Client: What is the target, and where does the binder sit?

Consultant: It is a RuvC family crossover junction endodeoxyribonuclease from Moraxella catarrhalis. The site spans a largely nonpolar helical surface and neighbouring strands and loops. The structures are computed, and every effect on binding comes from calculation rather than experiment.

Client: Here is the target sequence: MSNQPVTIIGFDPSLRNWGYCIATYADNKLTFHQGGVIHSRSNTKQKQNLQDLLSATQLYSQLKQLMTTHKPDYIVAELPVGSQSSRAMVSYATCISLCSVLAFNDGIKTRPFINIPPQEVKKTVGKKNATKDEVIQWVAENYPDTKGWLDNLPKSKKEHICDAIVATHTAVY

And the starting binder, with 78 residues and three helices: DELSEEEEEKIIKQLKKILKAFHKFLDKLLIELKKGSGNPEKSYRYFNQLIQGLVYYYLNFHDKHGVDRFRRRLRERQ

Here is the predicted structure of the unmutated complex.
Amino acid sequence: MSNQPVTIIGFDPSLRNWGYCIATYADNKLTFHQGGVIHSRSNTKQKQNLQDLLSATQLYSQLKQLMTTHKPDYIVAELPVGSQSSRAMVSYATCISLCSVLAFNDGIKTRPFINIPPQEVKKTVGKKNATKDEVIQWVAENYPDTKGWLDNLPKSKKEHICDAIVATHTAVY
Amino acid sequence: DELSEEEEEKIIKQLKKILKAFHKFLDKLLIELKKGSGNPEKSYRYFNQLIQGLVYYYLNFHDKHGVDRFRRRLRERQ
């Protein structure tokens, strides 16, 4: 049976500015329908540990709602592979854990999310040190249908959404 | 990969335990923050234990062929 559509949610995980896109794969073609950025808010006067906990909770609540609304068949996430020796690694540990929990379903024994390292995203764009503008331009050229909803967004949001789009493209192709 | 079916099954069972605990913890934490209750220091310590466990799986037991398997499944559904 051919042409069963597949819904994919793509992530550019971040504690502060979590980018996402919603795509379908049908007829051997990706189409991107929407995207956004989940911003977490924390009081910078609070201890860092409490800020991290609050950010994770805000992300979890909003990401759960996205999963409920769109019911994707797959999660793709752009996440680095690295050591656990720094503050950046604590942030990555949180992002990895949220992706894992979102991919987990009590009624379905599913695998963890599909991970795309940042260097693979850069290879897709064709440059090892692709700039944010180059990633945005690549999306405009390869997925011109996104212009209707993407071009009206601030550049700061487009950066995160386009990273999620390229990661999703990279996972499929 | 070098893992046997038995080793993979054991790892998946442990992963499911940690994921269920993390799910329950996050749901409880949402309630506590809404009420303004709970113990933030204790909550952070447990949070940290859970995310360290999940990262251990990511770094040591993630499916290195996951993208290839994903692409194959996409083709099969077309």
């Amino acid at each position: 049976m051919s042409n069963q559509p597949v819904t994919i949610i793509g992530f550019d995980p971040s504690l502060r500015n979590w980018g996402y896109c919603i795509a379908t794969y049908a007829d051997n073609k990706l189409t991107f329908h929407q995207g956004g950025v989940i911003h977490s808010r924390s009081n910078t006067k609070q201890k860092q540990n409490l800020q991290d906990l609050l950010s994770a909770t805000q992300l979890y609540s909003q990401l759960k709602q996205l999963m409920t609304t769109h019911k994707p068949d797959y999660i793709v996430a752009e996440l680095p592979v690295g050591s656990q020796s720094s503050r950046a690694m604590v942030s990555y540990a949180t992002c990895i854990s949220l992706c894992s929990v979102l991919a987990f379903n009590d009624g379905i024994k599913t695998r963890p999310f599909i991970n795309i390292p940042p260097q693979e995203v850069k290879k897709t764009v064709g440059k090892k040190n692709a700039t944010k503008d180059e990633v945005i331009q690549w999306v405009a050229e390869n997925y011109p249908d996104t212009k209707g909803w993407l071009d009206n967004l601030p550049k700061s949001k487009k950066e995160h959404i386009c990273d999620a789009i390229v990661a999703t493209h990279t996972a499929v192709y | 990969d070098e893992l046997s079916e038995e080793e993979e099954e054991k790892i998946i069972k442990q992963l499911k335990k940690i994921l269920k605990a993390f799910h329950k913890f996050l749901d409880k934490l949402l309630i506590e923050l809404k009420k303004g209750s709970g113990n933030p220091e204790k909550s952070y310590r447990y949070f940290n234990q859970l995310i360290q466990g999940l990262v251990y799986y990511y770094l040591n037991f993630h499916d290195k062929h996951g993208v290839d398997r994903f692409r194959r499944r996409l083709r099969e559904r077309q």

What happens on changing the binder's leucine 26 to isoleucine?

Consultant: Predicted affinity falls. Both side chains rest against target Tyr60 from the binder's first helix, so the contacts don't explain the drop. Isoleucine branches next to the backbone, which may suit this helix less well.

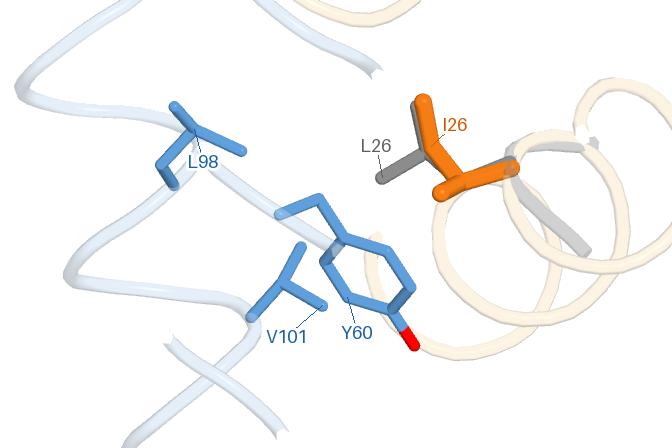
Leucine 26 to isoleucine, old side chain gray and new orange, with target Tyr60, Leu98 and Val101 in blue. The close-ups each come from a single predicted structure, whose polar contacts are dashed; the text counts only contacts that most of the models share.

Client: How about lysine 16 to phenylalanine with leucine 59 to methionine?

Consultant: The pair is predicted to be harmful. In the first helix, Phe16 keeps lysine's contact with target Phe104 and adds Ile108 and Lys109. In the second, Met59 grazes target Tyr92 instead of Gly82. Nothing here accounts for the loss, and neither substitution can be singled out.

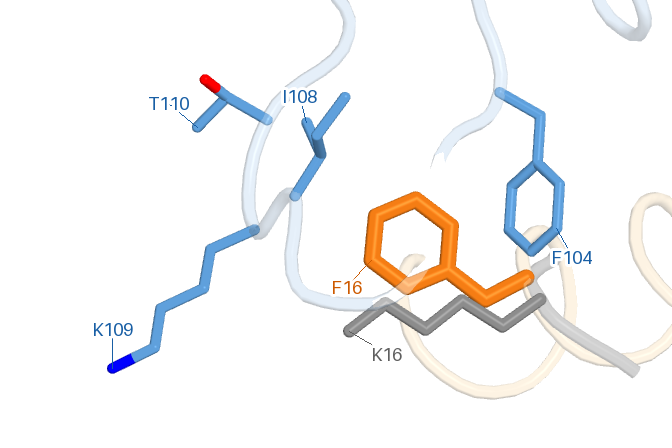
Lysine 16 to phenylalanine, with target Phe104, Ile108 and Lys109.

Client: And arginine 77 to leucine with glutamine 78 to serine?

Consultant: Predicted affinity is about level, so the starting design stays. At the binder's tail, position 77 loses a backbone hydrogen bond to target Gln4. Ser78 bonds to target Asn28 but gives up Tyr25, Ala26 and Asp27. These contacts seem dispensable.

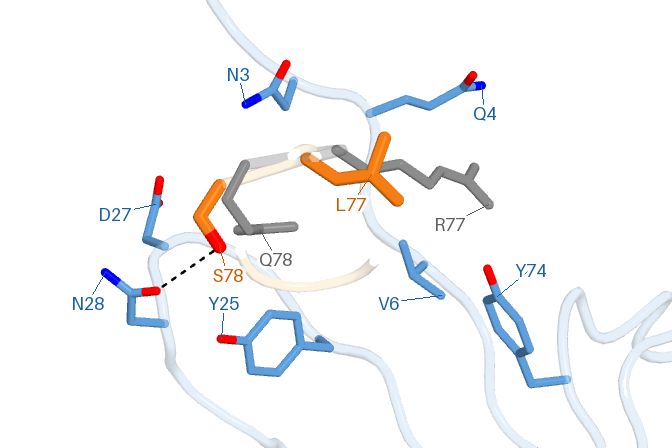
Arginine 77 to leucine and glutamine 78 to serine, with target Gln4, Val6, Tyr25 and Asn28.

Client: What about leucine 26 to valine?

Consultant: It is predicted to destabilize the complex greatly. Val26 still meets target Tyr60, but binder Asp27 loses its hydrogen bond to that tyrosine, and binder Leu30 no longer leans on it. Valine shares isoleucine's branching and is shorter, which may explain its greater cost.

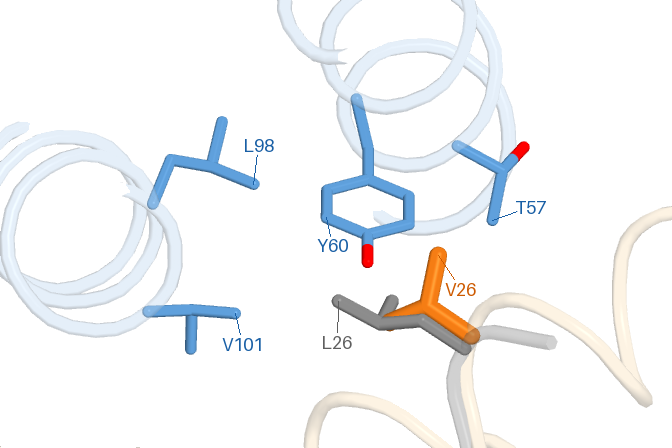
Leucine 26 to valine, with target Thr57, Tyr60, Leu98 and Val101.

Client: Does leucine 19 to methionine matter?

Consultant: Predicted affinity falls. Leu19, in the first helix, lies against target Ser100, Val101 and Phe104. Methionine trades Val101 for Pro112, suggesting that the more compact leucine fits this patch better.

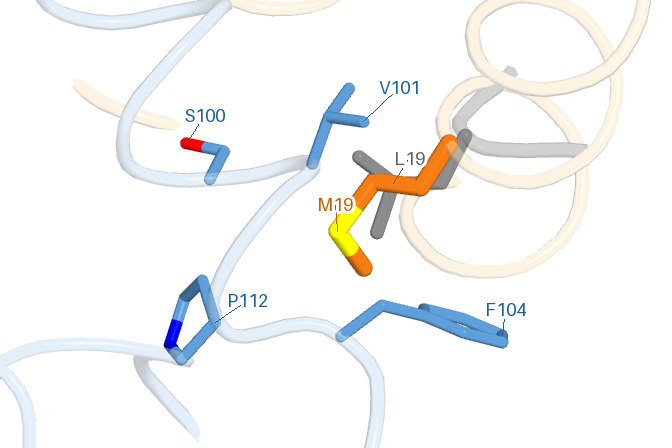
Leucine 19 to methionine, with target Ser100, Val101, Phe104 and Pro112.

Client: What of phenylalanine 22 to methionine with phenylalanine 47 to tyrosine?

Consultant: This variant is predicted to destabilize the complex. Met22, in the first helix, keeps target Val101 but loses Ser97. Tyr47, in the second, keeps target Leu53, loses Ala56 and hydrogen-bonds to Thr94 instead of nestling against it. Poorer packing at either position could be responsible.

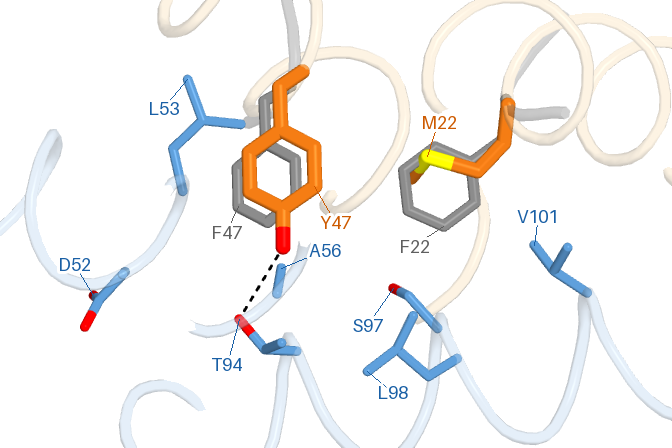
Phenylalanine 22 to methionine and phenylalanine 47 to tyrosine, with target Leu53, Thr94, Ser97 and Val101.

Client: And glycine 38 to leucine?

Consultant: Predicted affinity rises, making this the best design so far. The glycine, in the loop between the first two helices, has no lasting target contact. Leucine reaches target Leu53 and Leu54, and binder Pro40 gains target Leu50. Covering these leucines probably outweighs the contacts that binder Phe25, Leu30 and Leu33 lose.

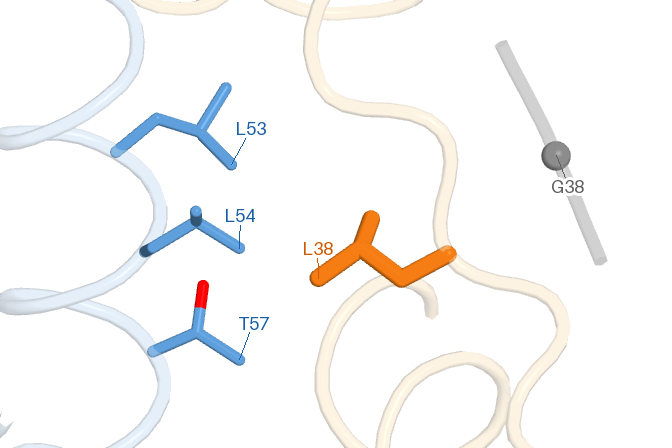
Glycine 38 to leucine, the old binder overlaid on the new pose, with target Leu53, Leu54 and Thr57.

Client: Keeping Leu38, what about phenylalanine 61 to aspartate with arginine 71 to glutamate?

Consultant: Together they are predicted to be very harmful. Arg71, in the third helix, hydrogen-bonds to the target backbone at Thr170 and Ala171 and lies along Val172 and Tyr173. Glutamate cannot donate those bonds and loses all these contacts. Loop position 61 loses only a glancing touch on target Arg111, though its share of the harm is unknown.

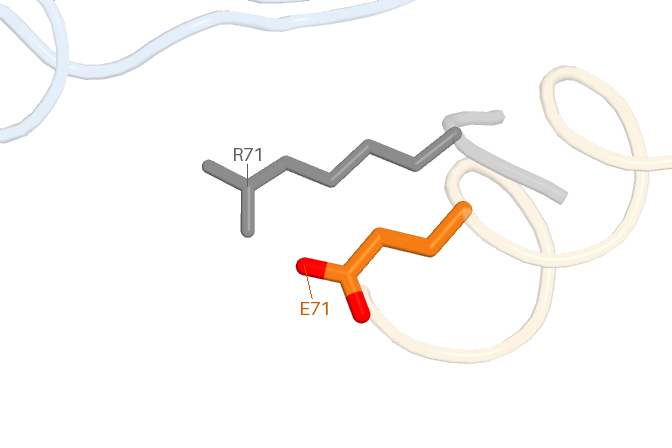
Arginine 71 to glutamate, the old binder overlaid on the new pose.

Client: How about lysine 64 to leucine with arginine 75 to tyrosine?

Consultant: The pair is predicted to stabilize the complex, and both join Leu38 in the best design so far. Loop residue Leu64 meets target Pro112, where lysine had no stable partner, and neighbouring His65 engages target Phe113. In the third helix, Arg75 only brushes target Val172, whereas tyrosine bonds to its backbone and rests on target Tyr25. Either substitution, or both, may supply the gain.

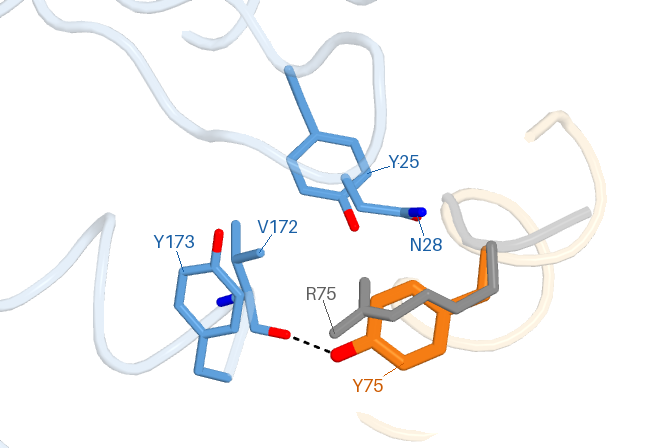
Arginine 75 to tyrosine, with target Tyr25, Asn28, Val172 and Tyr173.

Client: From there, what does valine 67 to isoleucine do?

Consultant: It is predicted to be harmless but brings no gain, so valine stays. Both touch target Ala171 from the third helix, and the extra carbon finds no new partner.

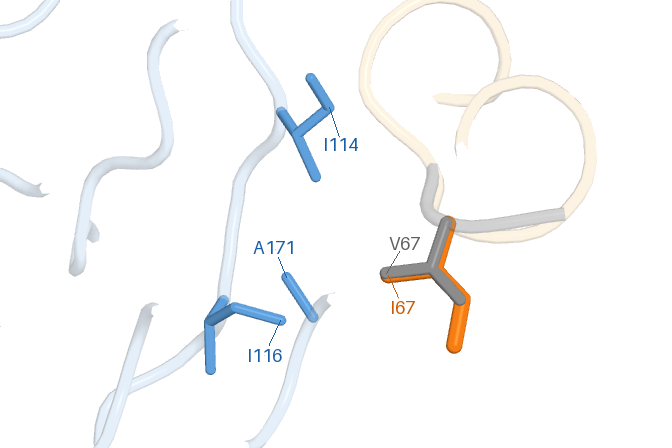
Valine 67 to isoleucine, with target Ile114, Ile116 and Ala171.

Client: And leucine 74 to serine with tyrosine 75 to threonine?

Consultant: Predicted affinity falls sharply. Binder Leu74 sits among target Val6, Tyr25 and Val172, with Tyr75 alongside. Neither replacement holds any contact, the binder shifts, and its Tyr58 loses packing with target Phe113 and Asn115. Small polar side chains probably cannot cover this nonpolar patch.

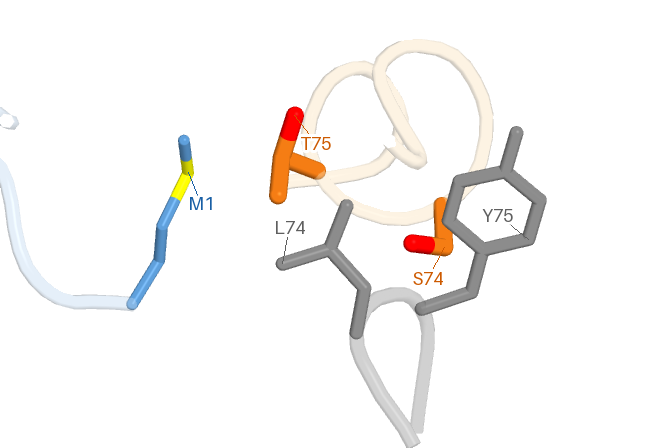
Leucine 74 to serine and tyrosine 75 to threonine, the old binder overlaid on the new pose, with target Met1.

Client: What about leucine 74 to tryptophan?

Consultant: It is predicted to destabilize the complex severely. Tryptophan keeps leucine's partners and adds target Ile8 and Tyr74. However, the binder loop carrying His62, Leu64 and His65 loses interactions with target Asn115, Pro112 and Phe113. The bulky ring may fit only at that loop's expense.

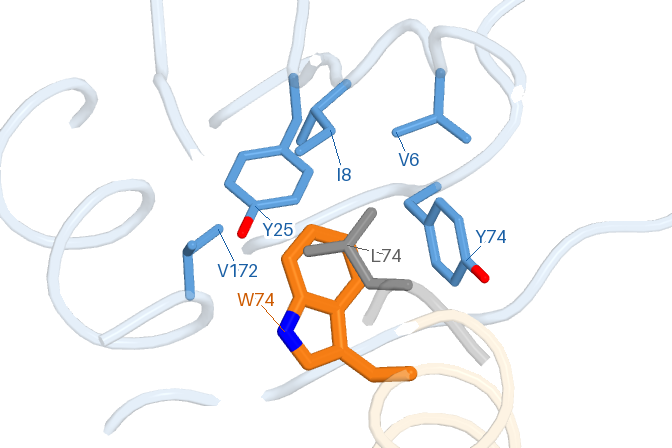
Leucine 74 to tryptophan, with target Val6, Ile8, Tyr25, Tyr74 and Val172.

Client: How does glutamine 78 to histidine fare?

Consultant: Predicted affinity hardly moves, and glutamine stays. Histidine keeps target Tyr25 and gains Val6, but drops the hydrogen bonds to the target backbone at Asp27 and Asn28. Again the tail appears tolerant.

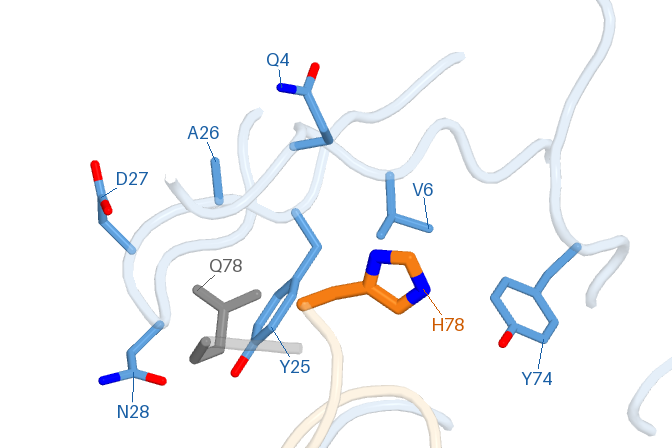
Glutamine 78 to histidine, with target Val6, Tyr25, Asp27 and Asn28.

Client: And arginine 73 to lysine?

Consultant: The substitution is predicted to be neutral and is not kept. Either residue puts a positive charge on the third helix near target Arg111, so any repulsion presumably remains.

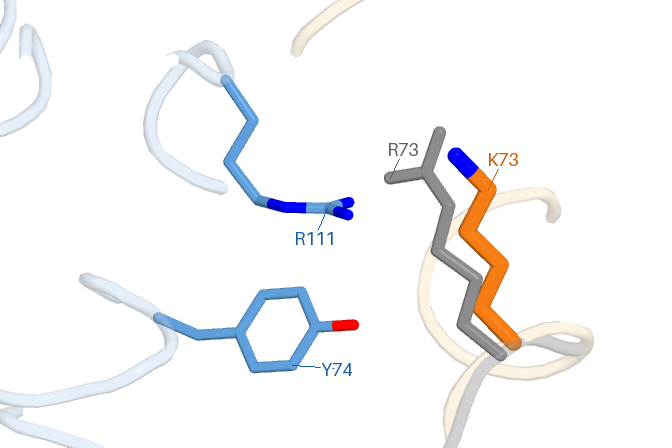
Arginine 73 to lysine, with target Tyr74 and Arg111.

Client: What about phenylalanine 70 to tyrosine?

Consultant: That is predicted to be very harmful. Phe70, in the third helix, nestles among target Tyr74, Ile114, Ala171 and Val172. Tyrosine holds none of them, the binder moves, and its loop loses target Pro112 and Phe113. This nonpolar pocket probably cannot accommodate the added hydroxyl.

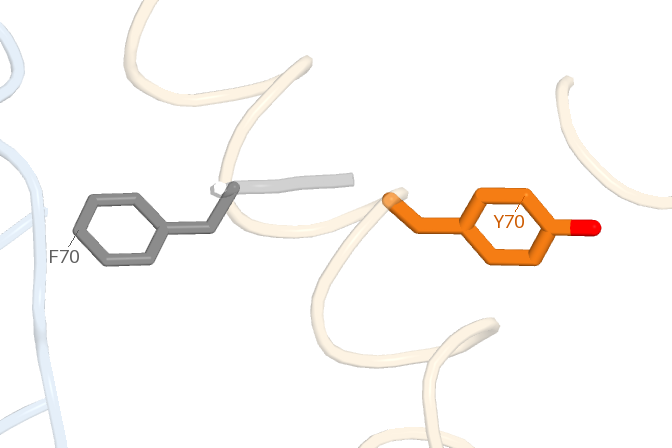
Phenylalanine 70 to tyrosine, the old binder overlaid on the new pose.

Client: And arginine 71 to methionine?

Consultant: Predicted affinity falls steeply. Methionine loses the hydrogen bonds to target Thr170 and Ala171, along with the packing against Val172 and Tyr173. Like glutamate, its side chain has no donor for backbone carbonyls, suggesting that arginine's charged tip is what secures this spot.

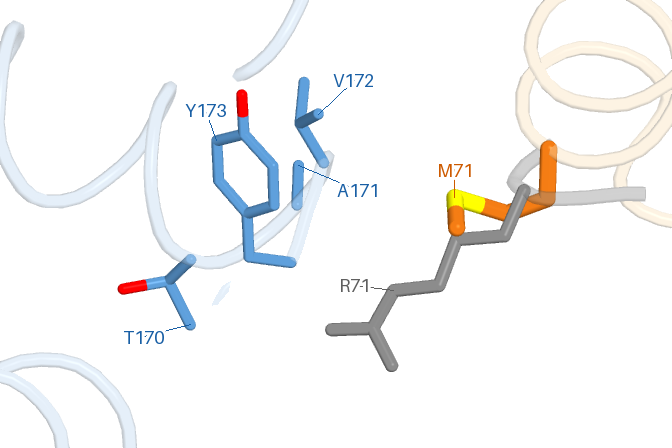
Arginine 71 to methionine, with target Thr170, Ala171, Val172 and Tyr173.

Client: Which design comes out best overall?

Consultant: The one combining glycine 38 to leucine, lysine 64 to leucine and arginine 75 to tyrosine. Its predicted affinity exceeds the starting design's, and its interface is confidently modelled. Its sequence is: DELSEEEEEKIIKQLKKILKAFHKFLDKLLIELKKGSLNPEKSYRYFNQLIQGLVYYYLNFHDLHGVDRFRRRLYERQ

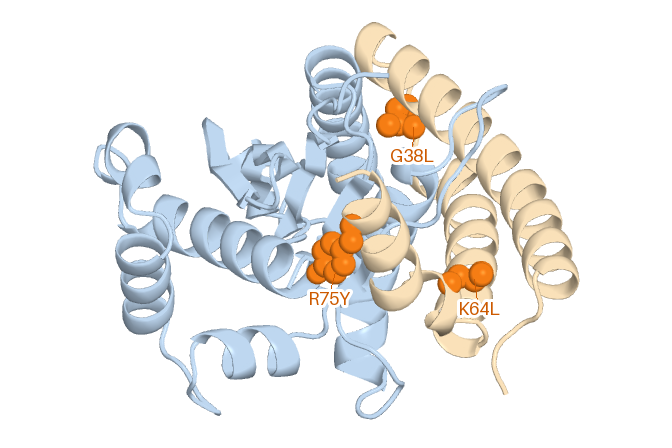
The final complex, target pale blue and binder pale orange, with side chains that differ from the start as orange spheres.

Client: So what does this target want from a binder?

Consultant: The predictions favor nonpolar side chains of closely matched shape, supported by hydrogen bonds to the target's backbone. Against the target's helices, that means leucine at binder positions 19, 26 and 38, and probably phenylalanine at 22 and 47, which change only together. On the binder's third helix, they favor Phe70 in its pocket, Arg71 as a hydrogen-bond donor and medium-sized Leu74. Binder Leu64 and Tyr75 are favored as a pair, while positions 67, 73, 77 and 78 tolerate the substitutions tried.

They disfavor branching next to the backbone at 26, methionine at 19, a hydroxyl at 70, losing the donor at 71, tryptophan at 74, and small polar residues at 74 and 75 together. Extra contacts alone do not ensure higher predicted affinity.